# Shaping a minibinder for a DUF4926 protein

The target is a DUF4926 domain-containing protein from Pectobacteriaceae, possibly a single domain of it.

Target sequence: MMGYSLFDVISLKNDLPDEGLKKGMLGTIVHIYDEPSPAYDIEFCDDNGETLAWITLTSDCFNKIDFRK

Starting binder: GPESDAPELVVGRNEDGSIYQRILARRNEDAPENEYDPVAVKYYRPGDEPPTPDDQVDIDLDDVDSVILEPDTVTITINGEPETVEINRALLQ

The predicted pose of the binder on its target:
């Protein structure tokens, strides 16, 4: 299981066009579901801090981001 | 993607975990080195149930006195009350 924690910042691996999201967009883990398998609620926001999407993804959809780089 | 002018996404929580803060901020070249201009400040109160967008509380930027970013912490001062928390942060792209 990937080592994700609440409020980790993540980066989208691939475009999600139905959601208006592009590869590389940053999101924040806002909830973690454990069962039946791990899933994560992610908030994606724009440069003004407005929520673009608040969706549930599995960890194969995103990477953990190291802060500063 | 955005270049050097992109805001930083900073996510922190207070010591007892009762409040999570999501801060977007930009470096202000006219300010002290570690002082940033807030772009947006939201917080969530953790609970047993998954939060929704309606659970977010927006902080009026007029109430934010300062945002000081250090490598591992943020200090945000709201209406004269500072709070320093450990953070996860990344540049928005």
């Amino acid at each position: 299981m990937m080592g994700y924690s609440l409020f980790d910042v993540i980066s989208l691996k691939n475009d999600l066009p139905d959601e208006g999201l592009k590869k590389g967009m940053l999101g924040t883990i806002v909830h973690i579901y454990d069962e039946p398998s791990p899933a994560y609620d992610i908030e994606f926001c724009d440069d003004n801090g407005e929520t673009l999407a608040w969706i549930t993804l599995t960890s194969d959809c995103f990477n953990k981001i190291d802060f500063r780089k | 993607g955005p270049e050097s002018d992109a805001p930083e996404l900073v996510v922190g929580r207070n010591e007892d975990g009762s409040i999570y803060q999501r801060i977007l901020a930009r470096r202000n070249e006219d300010a002290p080195e570690n002082e940033y201009d807030p772009v947006a400040v939201k917080y969530y109160r953790p609970g047993d149930e998954p939060p929704t967008p309606d659970d977010q509380v927006d902080i009026d930027l007029d109430d934010v006195d300062s945002v000081i970013l250090e490598p591992d912490t943020v200090t945000i001062t709201i209406n004269g009350e500072p709070e320093t928390v450990e953070i996860n942060r990344a540049l928005l792209q």

All structures and binding outcomes here are computed predictions, and none has been checked by experiment.

## The binder's last strand and first contacts with the target

The first trial makes the swaps E8I/R89G/L91V, and predicted binding is essentially unchanged. Binder position 8, in the first strand, has no steady contact with the target as either glutamate or isoleucine. In strand 6, the binder's last, R89 only grazes the target's F67, and the glycine replacing it only grazes the target's F7 and V9. The binder's L91 brushes target L26, whereas valine rests against target F67. The swaps may each matter little, or they may offset one another. The starting design remains the current lead.

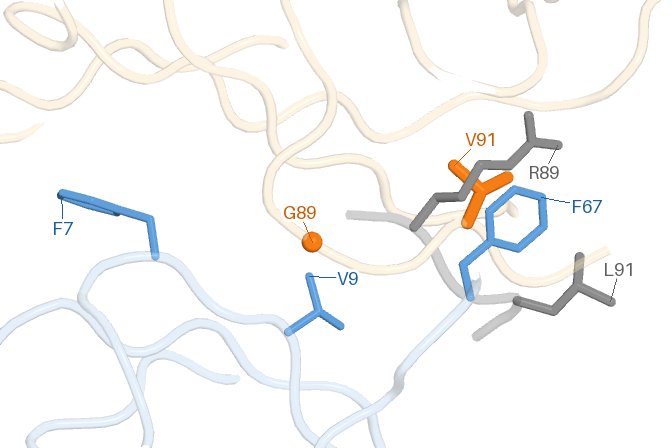
L91V and R89G near target F7, V9 and F67, with the old binder laid onto the new pose; old side chains are gray, new ones orange and target residues blue. Dashes in these pictures mark polar contacts in a single prediction; the text counts only contacts that most of the models share.

The next trial takes L91I alone, and the design ranks about the same. Isoleucine has the same volume as leucine but branches closer to the backbone. Both make only glancing contact with the target's L26, so the change of shape seems to have little to act on. The swap is not kept.

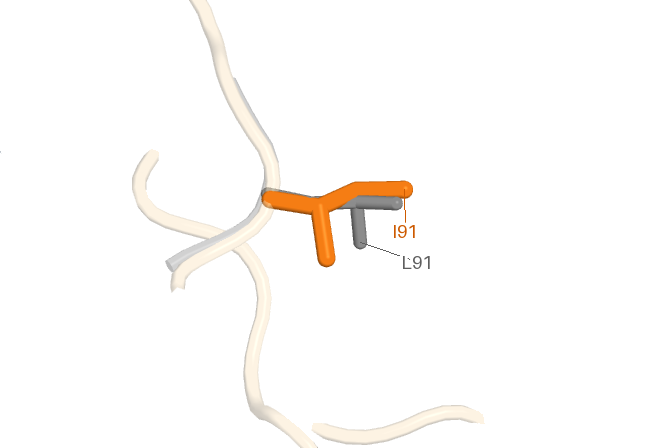
Close-up of L91I, with no target residue near enough to be drawn.

With L24P, predicted binding is reduced. The binder's L24 sits in strand 2 and lies against the target's C45. The model cannot place the variant reliably, so there are no new contacts to compare. Proline lacks a backbone NH and fits poorly in most strands, so it may disturb the binder's sheet as well as remove the leucine contact. L24 stays.

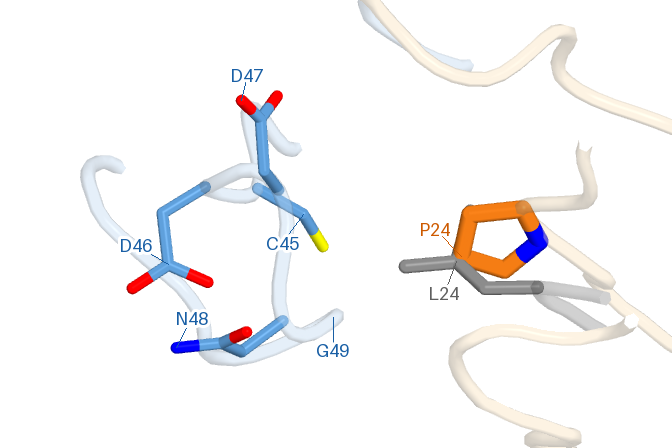
L24P beside target C45, D46, D47, N48 and G49.

P7G also gives a design that is expected to be a weaker binder. P7, in the binder's opening loop, rests on the target's D47, and with glycine the pose becomes uncertain. Trading the most constrained residue for the most flexible one removes a contact surface and probably loosens the loop. The current lead keeps its proline.

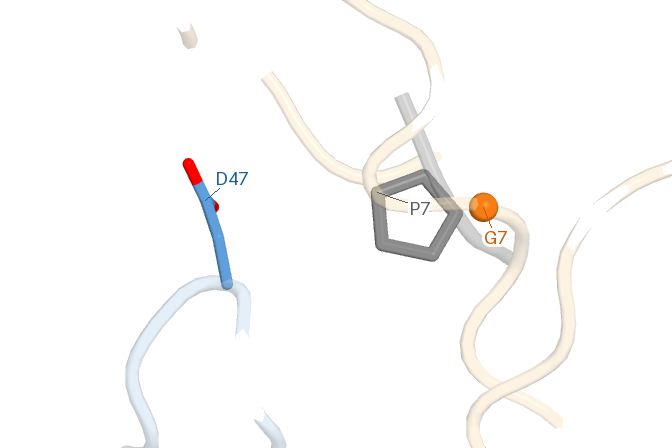
P7G next to target D47.

## Around the target's F7 and D8

The trial of Y20F/Q56P/N88K improves predicted binding. At binder position 20, in strand 2, phenylalanine keeps tyrosine's contact with the target's F7 while shedding the hydroxyl. At loop position 56, proline gives up glutamine's hydrogen bond to target T51 but stays against target W54. In strand 6, N88 hydrogen-bonds to the backbone of target F7, whereas the longer, positively charged lysine forms a salt bridge with target D8. The binder's P46 also gains a contact with target L6.

The charge pair is an attractive explanation, and proline rings generally sit well on aromatic faces, but the trial cannot divide the credit. All three swaps enter the current lead.

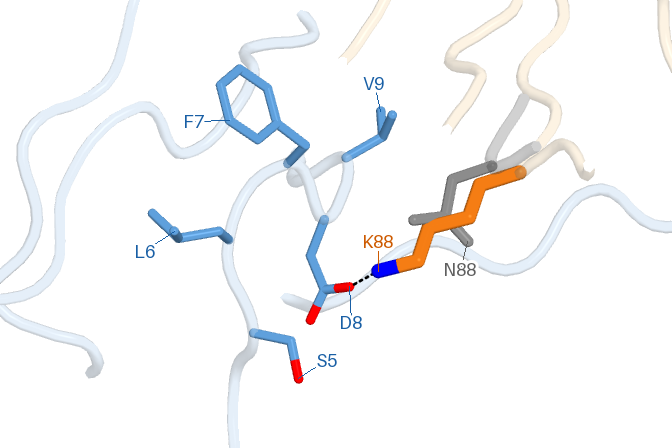
N88K with target S5, L6, F7, D8 and V9.

After V11T, predicted binding is about where it was. The binder's V11, in strand 1, leans on the target's F7. Threonine has nearly the same shape, keeps that contact and adds a hydrogen bond to the F7 backbone. Elsewhere, binder R22 comes against target G49, while binder P46 loses touch with target F7. An added hydrogen bond need not be a net gain, since a hydroxyl must give up water to make it. Valine is retained.

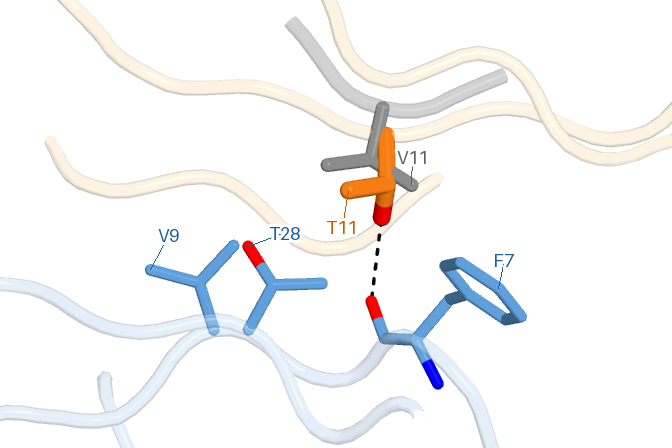
V11T with target F7, V9 and T28.

## Facing the target's V9, L26 and F67

The swap L92I makes no clear difference to the ranking. In the binder's tail, L92 lies against the target's L26, which isoleucine only skims. The hydrogen bond from binder R22 to the backbone of target G49 also disappears. Neither contact appears decisive at this stage, and the current lead stays as it is.

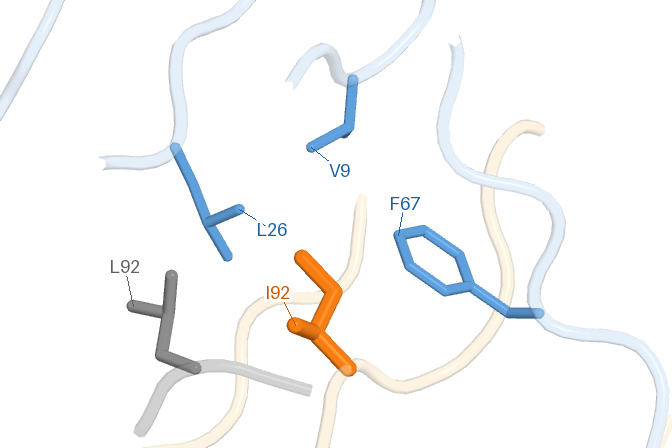
L92I near target V9, L26 and F67, with the old binder laid onto the new pose.

R89A makes the design more likely to bind, by the model. The arginine in strand 6 has only a marginal contact with the target's F67, and alanine has an equally light one with target V9. The larger changes are farther away. Binder K42 gains a hydrogen bond to the backbone of target G49, and binder Y44 settles against target E43. Meanwhile, binder R22 loses both its salt bridge with E43 and its own bond to G49.

One reading is that a long, charged side chain is awkward beside this hydrophobic patch, and that alanine lets the binder seat differently. Because the swap is made alone, the gain can be assigned to it, even if the mechanism is an inference. A89 joins the current lead.

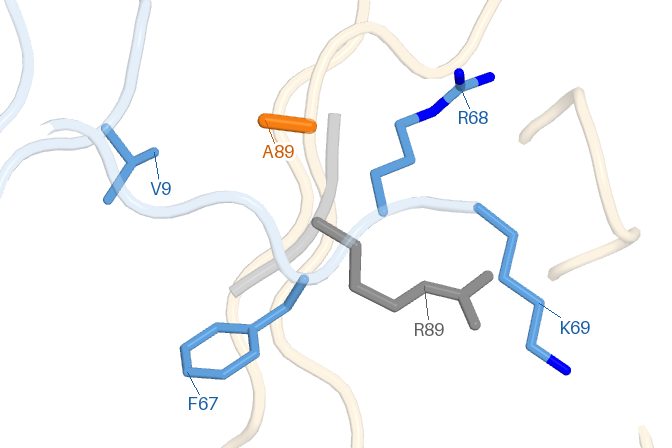
R89A with target V9, F67, R68 and K69.

Next comes P53Y/K88M/A89W, which ranks worse. The tryptophan spreads over the target's V9, I65, D66 and F67 and hydrogen-bonds to the I65 backbone, while binder L92 reaches target K69. Methionine, however, gives up the salt bridge from binder K88 to target D8 and its contact with target F7, and merely brushes F67. At binder loop position 53, proline's contact with target W54 gives way to a tyrosine contact with F7. The binder's P46 also leaves target L6, and its P50 leaves target H31 and Y33.

A richer set of contacts in one place seems not to repay the losses across the rest of the interface, although no single swap can be blamed. None is carried forward.

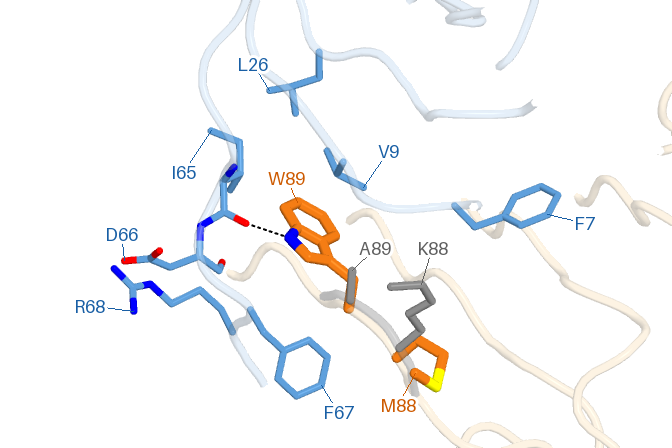
A89W and K88M with target F7, V9, L26, I65, D66, F67 and R68.

## Loops and the edges of the interface

I19R leaves predicted binding unchanged. Binder position 19 is in a loop and has no lasting contact with the target as either residue. Even a switch from hydrophobic to charged can pass unnoticed at such a site. The current lead keeps isoleucine.

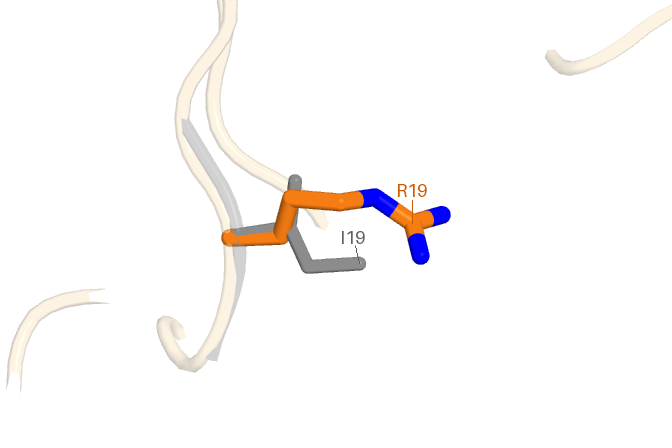
Close-up of I19R, where no target residue is close enough to show.

With A40T/E49L/P53V, the design is far less likely to bind, by the model. In the current lead, A40 in strand 3 lightly touches the target's N48 and G49, loop residue E49 grazes target H31, and P53 rests on target W54. The variant has no dependable pose. Threonine may crowd the target's loop, leucine removes a charge at the edge, and valine gives up proline's rigidity. This is the second setback involving binder P53, but both include other swaps, so its importance is only suggested. The variant is dropped.

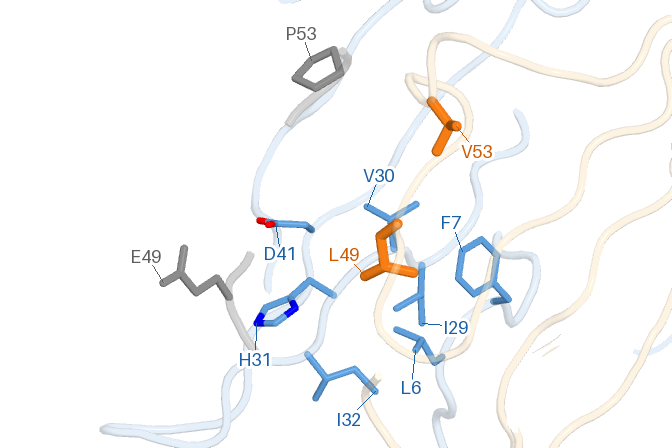
P53V and E49L near target L6, F7, I29, V30, H31, I32 and D41, with the variant laid onto the earlier design's pose.

The single swap D72A sharply reduces predicted binding. D72 lies in a binder loop, only just in contact with the target's R68, and the alanine variant cannot be docked with confidence. So faint a contact does not explain so large an effect. The aspartate may attract the arginine at a distance, or it may help hold its own loop in shape. D72 stays.

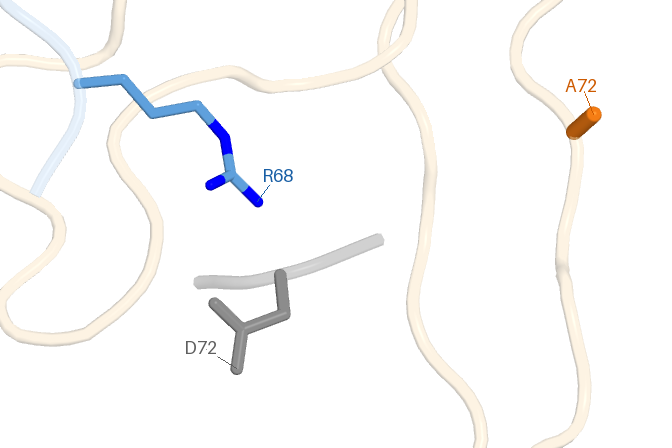
D72A near target R68, with the variant laid onto the earlier design's pose.

## Strand 6, the central strands and the loop beyond

L91V is now tried alone, and the result is expected to be a stronger binder. In the current lead, L91 lies against the target's L26. Valine keeps that contact and adds target I65. Its neighbor in the binder, A90, gains backbone hydrogen bonds with target D66 and F67 and a contact with target R68.

Valine is short and favors strand geometry, so it plausibly lets strand 6 draw close enough to bond through its backbone. The same swap was part of the neutral first trial, but with different companions and before the changes at binder positions 88 and 89. A swap's value can depend on its surroundings. V91 becomes part of the current lead.

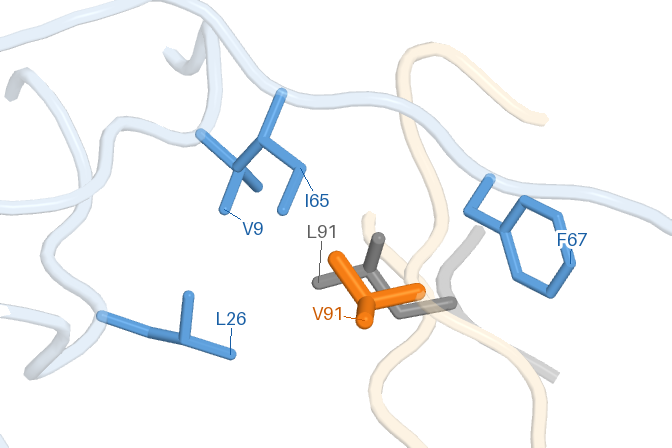
L91V with target V9, L26, I65 and F67.

The combination F20Q/R22Y/Y44I ranks far worse. In the binder's strand 2, F20 contacts the target's F7 and R22 contacts target C45. In strand 3, Y44 covers target F7, V30 and E43 and hydrogen-bonds to E43. The model finds no trustworthy pose for the variant. A likely cause is the loss of both aromatic rings around F7, along with the tyrosine hydroxyl, though the new ring at position 22 could contribute too. The current lead is unaltered.

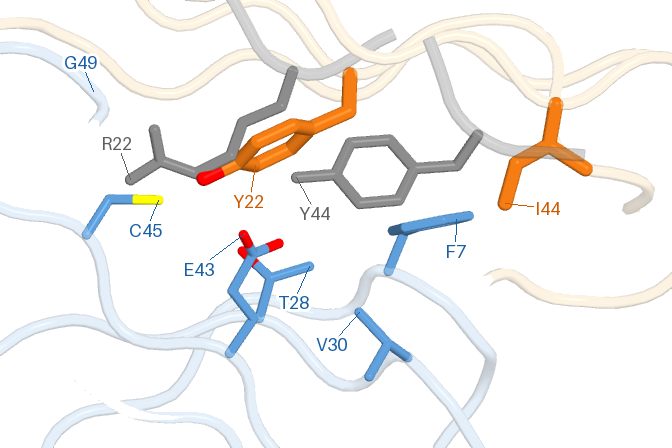
R22Y and Y44I with target F7, T28, V30, E43, C45 and G49.

Predicted binding also falls steeply with R22L/E49D/A89R. Leucine at binder position 22 loses arginine's contact with the target's C45 and only skims target T28 and E43. Aspartate at 49 grazes target H31 just as glutamate does. At 89, where alanine now sits against target V9, the restored arginine finds no steady partner. The binder also loses the hydrogen bonds from K42 to target T51 and from K88 to target S5, and the contact of I87 with target R68.

The result agrees with the earlier preference for alanine over arginine at 89, but the other swaps may share responsibility. All are discarded.

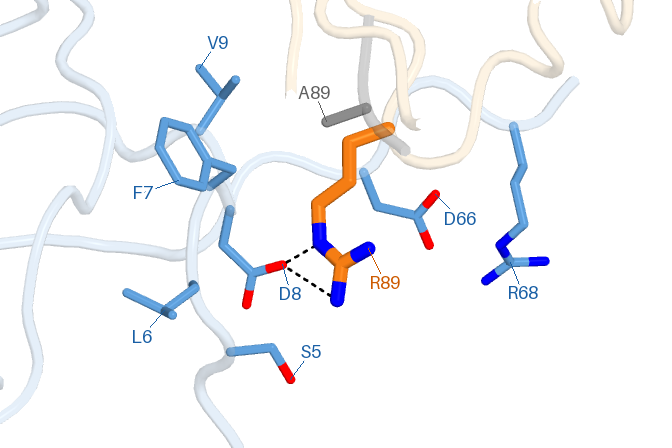
A89R with target S5, L6, F7, D8, V9, D66 and R68.

F20R/E49Q/V91I is expected to be a much weaker binder. The swapped positions keep their partners: arginine at 20 still lies on the target's F7, glutamine at 49 still grazes target H31, and isoleucine at 91 adds target V9 to L26 and I65. Binder K88 even gains a contact with F7. However, binder P46 leaves target L6, binder I87 leaves target R68, and binder A90 loses its backbone bond to target D66.

The larger isoleucine may hold strand 6 away, and arginine may be a poor substitute for an aromatic ring, but these effects cannot be separated. The swaps are not adopted.

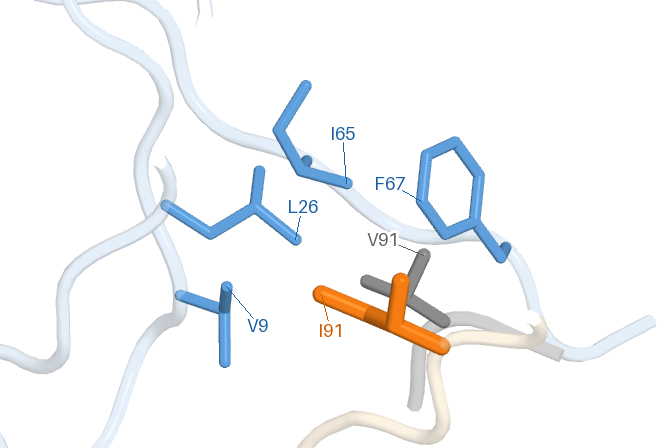
V91I with target V9, L26, I65 and F67.

With P50L, predicted binding is greatly reduced. Both proline and leucine at this binder loop position lie against the target's H31 and Y33, so the local contacts do not account for the drop. Farther off, binder P46 gains target F7 and binder A90 gains target F67. Binder Y44, though, loses target V30, binder I87 loses target R68, and the backbone bond from A90 to target D66 is gone. Proline probably fixes the loop in a shape that positions the rest of the binder, and it stays.

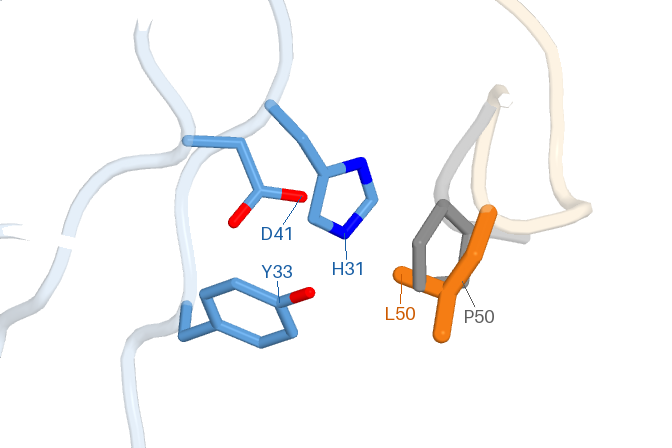
P50L with target H31, Y33 and D41.

## The assembled interface

The best design overall carries Y20F/Q56P/N88K/R89A/L91V. It ranks far better than the start in predicted binding, and its modelled interface is confident.

Final binder: GPESDAPELVVGRNEDGSIFQRILARRNEDAPENEYDPVAVKYYRPGDEPPTPDDPVDIDLDDVDSVILEPDTVTITINGEPETVEIKAAVLQ

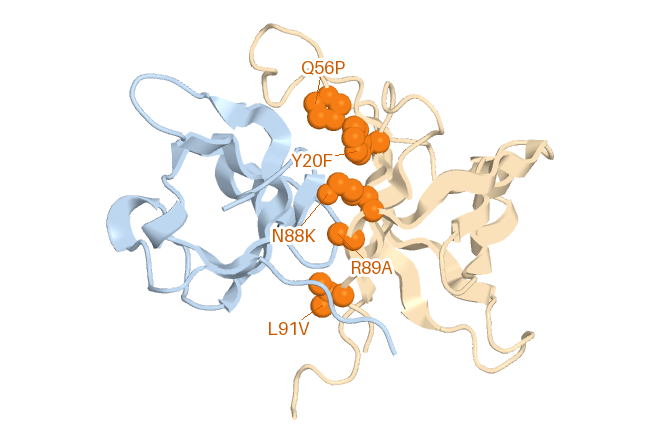
The whole final complex, with the target in pale blue, the binder in pale orange and the side chains that differ from the start as orange spheres.

The predictions favor a hydrophobic cover for the target's F7, supplied by binder V11, F20 and Y44. The tyrosine also reaches target V30 and hydrogen-bonds to target E43. Beside this core, lysines meet the target's acidic residues: binder K88 pairs with D8 and binder K42 with E43. These roles rest on modelled contacts and, for most positions, on combined swaps at best.

The clearest gains come from compact side chains in the binder's last strand. Alanine at 89 faces target V9, and valine at 91 fits against target L26 and I65, while the backbone at 90 and 92 bonds to the target's D66–F67 stretch. Designs that put bulk back at 89 or 91 rank worse, though always alongside other swaps.

In the loops, the model favors binder P7 against target D47 and binder P50 against target H31 and Y33, and the best design also sets P51, P53 and P56 against target W54. It likewise favors keeping binder L24 by target C45 and binder D72 near target R68. The predictions argue against putting proline at 24 in strand 2, replacing the prolines at 7 and 50, stripping the aromatic rings from around target F7, and assuming that a residue with little contact is free to change.